Shaping a minibinder against dihydrofolate reductase

The target is a bacterial dihydrofolate reductase, the enzyme that reduces dihydrofolate to tetrahydrofolate.

Target sequence: MSARLPRLVLVVAVAANGVIGREGGLPWRLSADLRRFKQITLGKPVVMGRKTWESIGKPLPGRHNIVVTRRRDFHLDDAAVSVVHDLDGALAAAGEVAEVMIIGGAEIYALALPRAQLVELTRVHAEVAGDTRLPEFSTAEWQEIARTEHPADERNDHPMSFVTLQRR

The site spans helices and loops, mixing hydrophobic residues such as Trp28, Leu34 and Ile56 with basic ones such as Arg35, Lys58 and Arg155.

The starting binder has 78 residues: DVMDELYELFEEFLRKRKDGNGSAEEFVEKVLEAVRERGEDPKESLSQLFLFIYENTPDDEINDELLDAFMEVFRERR

Folding the sequences together gives this model.
Amino acid sequence: MSARLPRLVLVVAVAANGVIGREGGLPWRLSADLRRFKQITLGKPVVMGRKTWESIGKPLPGRHNIVVTRRRDFHLDDAAVSVVHDLDGALAAAGEVAEVMIIGGAEIYALALPRAQLVELTRVHAEVAGDTRLPEFSTAEWQEIARTEHPADERNDHPMSFVTLQRR
Amino acid sequence: DVMDELYELFEEFLRKRKDGNGSAEEFVEKVLEAVRERGEDPKESLSQLFLFIYENTPDDEINDELLDAFMEVFRERR
């Protein structure tokens, strides 16, 4: 057994109106967020719910894909993907690693949030259509430790802030 | 579903590009046609395809070229 549990990191994009998800805006119009997502998750286990898995359609390459579902009859015939049934199962499947990346959706974020130590947050400075929301990250619980601004441009329809939050 | 066709179109584009061919404009037109004929939510299908492309193509030049080609078509189809 490892002497240390991995750090749980939430990776999430949030619009100005609180809508979350990689699909809240059109991803090809936010290319900087797509590149950042790949950069921060590559080489690390990624944990997601079944709906998020279905939305990405294929395993994210170079990362151990871990799908959390309560469905016992859900099965994937792919060596790159583990299917588990709770967060502790996801951590066991990830093995001895420094970080485990939580990539959504809303149910999985909610499940992981009480134990998360870091949030890699993309704030999209626009209102987007959607019905899935995440509560605000309280400044009483979370300290901003890094921020990078990205303007809107030909490949990014909206300005964004890439923010790292650390649990206080 | 339509995604299997879109992934095959992308793999064909990559194979052609290795031979010194492969038109981004042609690829985009085929993708848009396939989505329109079969998909009920083109936003979802295109988003899934772009994620696949960005995750599976290490060549930023190709990724940027494909994005530019898609944006050009959207500008023309107002």

It meets the target mainly through its third and fourth helices. Each mutant is built on the template, the best design so far, and compared with it. All structures and binding outcomes here are computed, with no experiment behind them.

Q: Does Y54V/E55Q/N63L disrupt the binder's association with the target?

A: No, predicted association improves, and this mutant becomes the template. On helix 3, Val54 keeps tyrosine's contact with the target's Leu34 and backbone hydrogen bond to Lys38, but leaves Ser31 and Arg35. Gln55 trades a salt bridge with the target's Arg63 for a hydrogen bond. On helix 4, the binder's Leu63 rests against Arg35, where asparagine had no stable partner. Binder residues Phe50 and Phe70 also gain hydrophobic contacts. The fit may be closer overall, but no single mutation can take the credit.

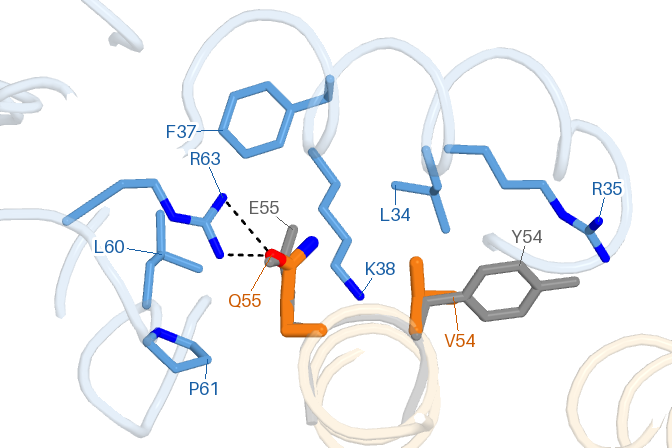
E55Q and Y54V near the target's Leu34, Lys38 and Arg63, with old side chains gray, new ones orange and target residues blue. Dashes in these pictures mark polar contacts in a single prediction; the text counts only contacts that most of the models share.

Q: In which direction does Y7K/K43D/R78D push binding?

A: Sharply downward in the prediction, which yields no reliable complex. In the template, Tyr7 lies against the target's Lys58, Lys43 touches its Leu26, and Arg78 sits near its like-charged Arg29. Putting lysine beside Lys58 could cause repulsion, though any of the three mutations might be responsible.

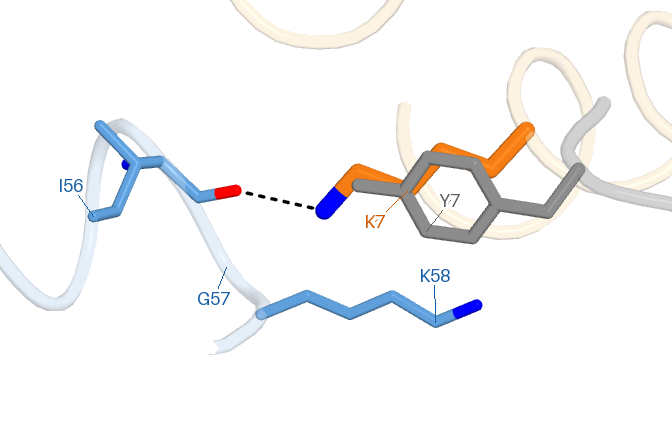
Y7K beside the target's Ile56, Gly57 and Lys58.

Q: Is L51S/L67Y/M71T something I'd regret ordering, binding-wise?

A: Probably; modelled binding gets worse. Ser51 loses leucine's contact with the target's Ile56. Tyr67 retains the target partners Trp28, Ser31 and Arg155, while Thr71 exchanges packing against Glu154 and Arg155 for a hydrogen bond to Arg29. Lost nonpolar contact at positions 51 and 71 is a plausible cause.

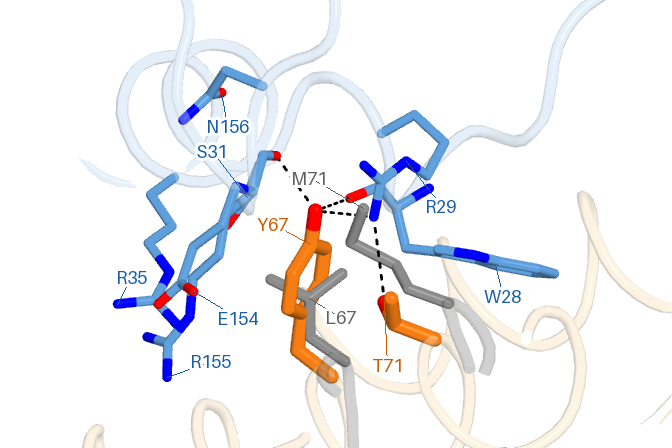
L67Y and M71T near the target's Trp28, Arg29, Glu154 and Arg155.

Q: If F50K/L63D/D64Q were adopted, would it be worth keeping for binding purposes?

A: No, predicted binding declines steeply, and the binder finds no convincing placement. The template's Phe50 nestles against the target's Pro27, Trp28 and Leu34, its Leu63 leans on Arg35, and its Asp64 forms salt bridges with Arg35 and Arg155. Charging two hydrophobic positions while neutralizing that acid probably removes too much at once.

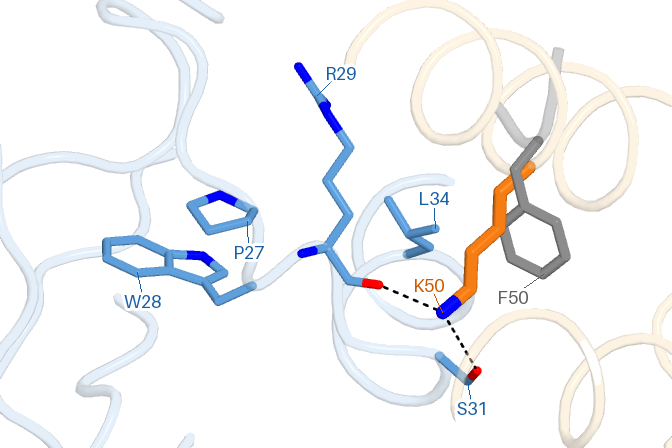
F50K near the target's Pro27, Trp28 and Leu34.

Q: Is binding lost with L67E?

A: No, the model predicts a gain, and Glu67 joins the template. Leucine sat against the target's Trp28, Ser31 and Arg155. Glutamate gives up Trp28 but still lies along Arg155, adding a hydrogen bond to Ser31 and salt bridges to Arg35 and Arg155. An acid suits these neighbors, although the altered side-chain shape could matter as well as the charge.

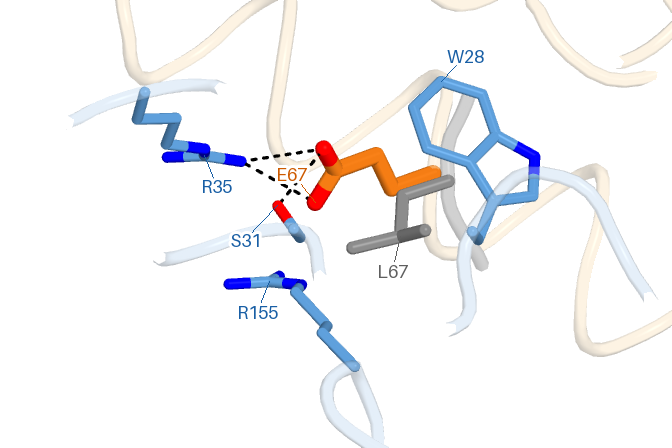
L67E among the target's Trp28, Ser31, Arg35 and Arg155.

Q: Rank L63E against the template: which binds the target more strongly?

A: The template, by a wide predicted margin. The binder's Glu63 replaces leucine's packing on the target's Arg35 with salt bridges to Arg35 and Lys38. Meanwhile, the binder's Met71 shifts from Glu154 and Arg155 to Trp28. The new charge pairs apparently cannot repay the lost packing and that shift along helix 4.

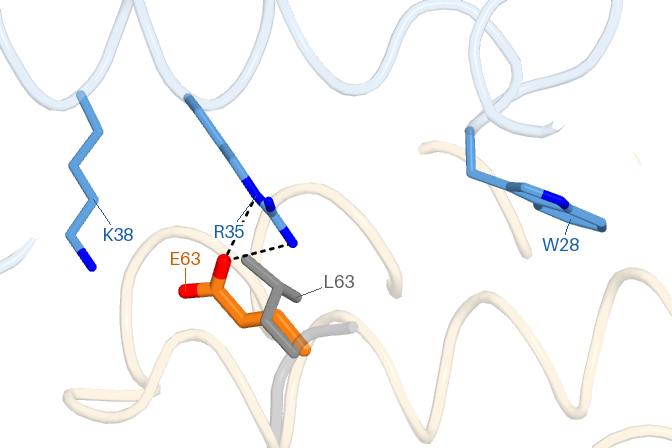
L63E near the target's Arg35 and Lys38.

Q: Does L63Q/E67Y/F70L disrupt association with the target?

A: Yes, severely, according to the prediction. Gln63 still touches the target's Arg35. Tyr67 bonds to the Arg155 backbone but gives up glutamate's salt bridges and hydrogen bond to Ser31, and Leu70 lacks phenylalanine's contact with Trp28. The binder also loses contacts with the target's Pro27 and Glu154, suggesting a broad loosening that cannot be pinned on one mutation.

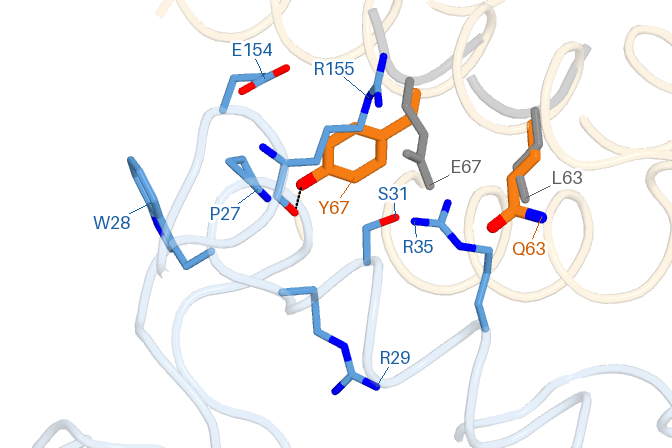
E67Y and L63Q near the target's Ser31, Arg35 and Arg155.

Q: Which way does L51F push binding?

A: Upward in the model, so Phe51 is carried forward. Leucine reached only the target's Ile56, whereas phenylalanine contacts Leu34, Phe37, Ile56 and Leu60. The larger ring seems to fill a hydrophobic pocket that leucine left partly empty. Nearby, the binder's Gln55 moves from the target's Pro61 to Phe37, and its Phe74 lets go of Leu26.

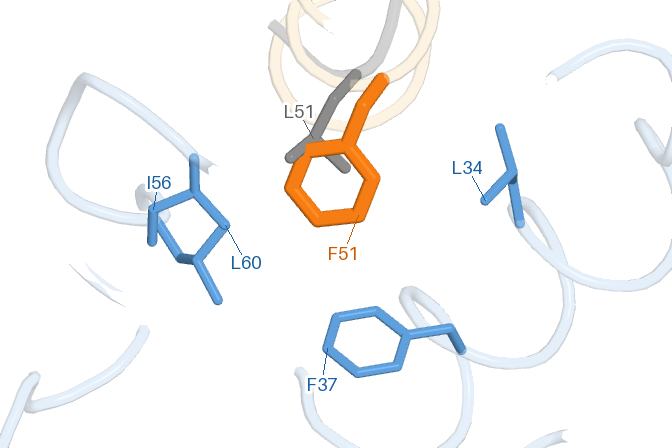
L51F among the target's Leu34, Phe37, Ile56 and Leu60.

Q: Would I regret ordering E67I?

A: Not really; predicted binding is about the same, and the template keeps Glu67. Isoleucine fits against the target's Ser31 and Arg155 without glutamate's hydrogen bond or salt bridges. Elsewhere, the binder's Arg75 gains a hydrogen bond to the target's Glu154 backbone, while Asp64 loses a backbone hydrogen bond with Arg155. Charge therefore looks optional at position 67, and the contacts do not explain why leucine fared worse than glutamate.

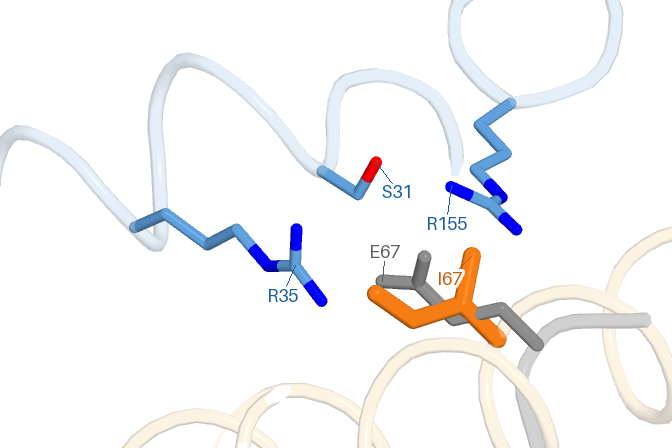
E67I beside the target's Ser31, Arg35 and Arg155.

Q: If S47L/F50L/F74M were adopted, would it be worth keeping?

A: Yes, computed binding improves, and all three mutations enter the template. Ser47 only grazed the target's Leu26 and Trp28, while Leu47 settles against both and Arg29. Leu50 keeps Leu34 but releases Trp28, as does Met74, which has no lasting target contact. The binder's Glu67 also loses its salt bridge to Arg155. Leu47 may take over the covering of Trp28, though it is never tested alone.

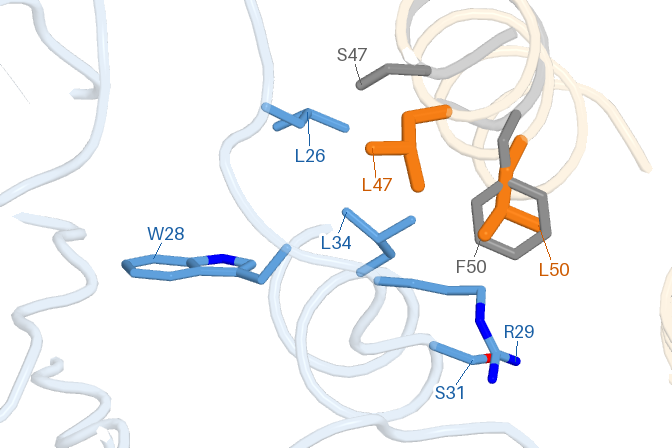
S47L and F50L near the target's Leu26, Trp28, Arg29 and Leu34.

Q: Is binding lost with Y7F?

A: Yes, predicted binding declines. Tyr7, on helix 1, rests on the target's Lys58. Phenylalanine fails to hold that contact, and a new one between the binder's Leu50 and the target's Arg29 does not make up for it. The hydroxyl may help seat the ring beside the lysine, although no hydrogen bond is seen there.

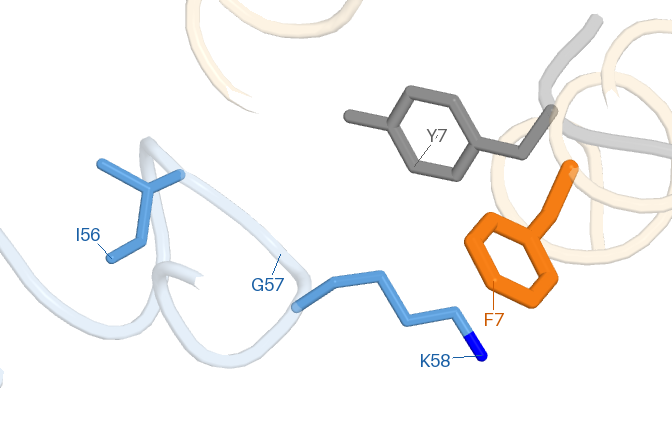
Y7F near the target's Ile56, Gly57 and Lys58.

Q: Rank L47W/F52N/D64W against the template: which binds more strongly?

A: The template is predicted to be far stronger, and the mutant has no dependable bound structure. The mutations replace Leu47 on the target's Trp28 loop, Phe52 against its Lys58, and Asp64 between its Arg35 and Arg155. Crowding by tryptophan, lost aromatic packing and lost salt bridges could all contribute.

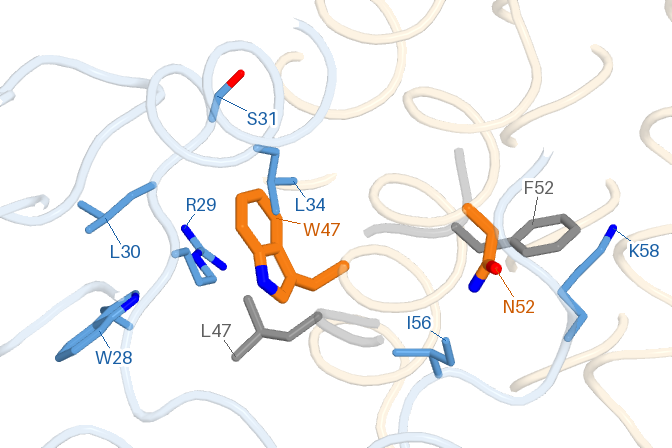
L47W and F52N near the target's Trp28, Arg29 and Lys58.

Q: Does K43R disrupt association?

A: No, modelled association is essentially unaffected, and Lys43 stays. In this template the lysine has no consistent target partner, while arginine forms a salt bridge with the target's Asp157. That pair may be too exposed to water to add much.

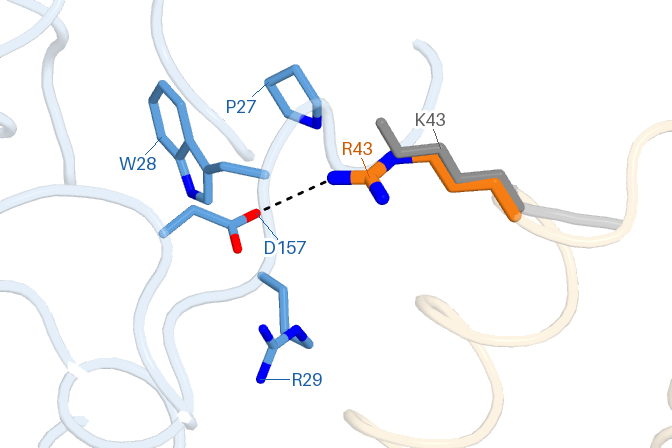
K43R with the target's Trp28, Arg29 and Asp157.

Q: In which direction does L50F/Q55P/D64N push binding?

A: Far downward in the prediction, with no trustworthy arrangement of the two proteins. The template's Leu50 touches the target's Leu34, and its Gln55 contacts Phe37 and Leu60 while hydrogen bonding to the target's Arg63. Proline could distort helix 3, and asparagine lacks the charge behind Asp64's salt bridges. Phe50 is a less obvious suspect, since earlier templates carried it.

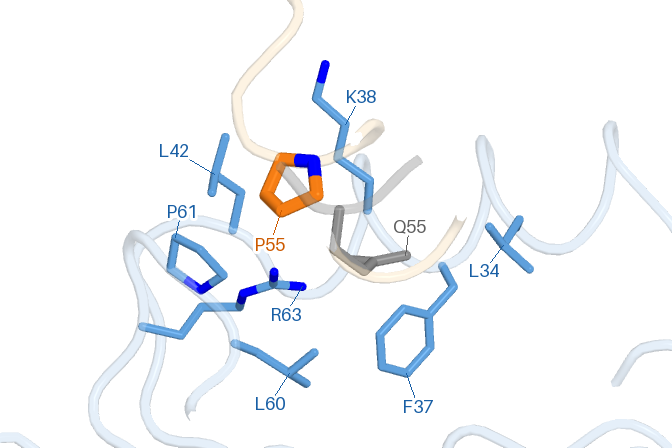
Q55P near the target's Phe37, Leu60 and Arg63.

Q: Is D64E something I'd regret ordering?

A: Probably; computed binding gets worse. Asp64 forms salt bridges with the target's Arg35 and Arg155, but glutamate only brushes them. The binder's Glu67 regains its bridge to Arg155 and Leu50 reaches Arg29, without covering the loss. With the charge unchanged, the extra methylene likely puts the carboxylate out of position.

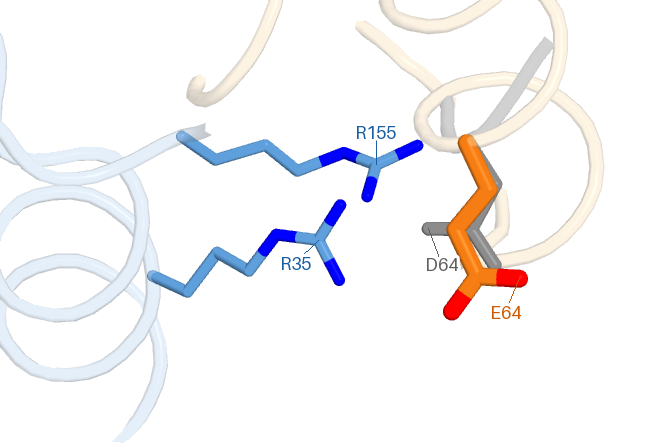
D64E beside the target's Arg35 and Arg155.

The best design overall is the S47L/F50L/F74M mutant, which also inherits L51F, Y54V, E55Q, N63L and L67E. Its interface is modelled with confidence, and its predicted binding is far better than that of the starting binder.

Final sequence: DVMDELYELFEEFLRKRKDGNGSAEEFVEKVLEAVRERGEDPKESLLQLLFFIVQNTPDDEILDELEDAFMEVMRERR

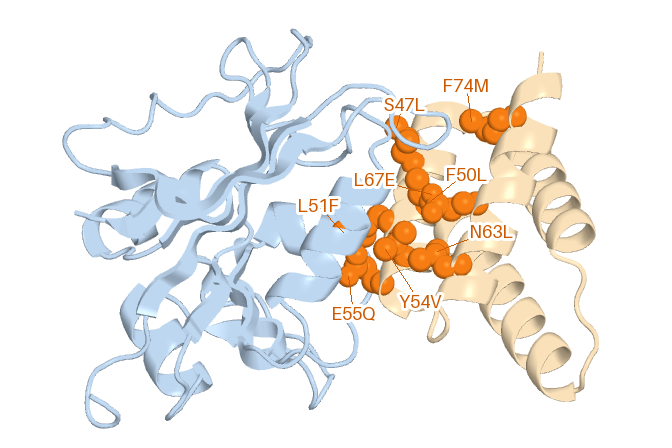
The final complex, with the target pale blue, the binder pale orange and side chains that differ from the start as orange spheres.

For this target, the predictions favor a hydrophobic face on helix 3, with phenylalanine at binder position 51 filling the pocket of Leu34, Phe37, Ile56 and Leu60. Leu47 covers the target's Trp28 loop, Leu50 and Val54 meet Leu34, and Gln55 bonds to the target's Arg63, although these four are supported only in combinations. The binder's Tyr7 and Phe52 lie against Lys58, with tyrosine preferred to phenylalanine at position 7.

On helix 4, the predictions favor leucine at position 63 against the target's Arg35, and the short acid Asp64 between Arg35 and Arg155. Position 67 accepts glutamate or isoleucine, while the binder's Asp68 and Met71 complete the contact with Arg155. They argue against an acid at position 63 or a longer one at 64 and, less directly, against polar replacements for hydrophobic contacts or proline in helix 3. Even on this basic surface, an added salt bridge does not reliably improve predicted binding.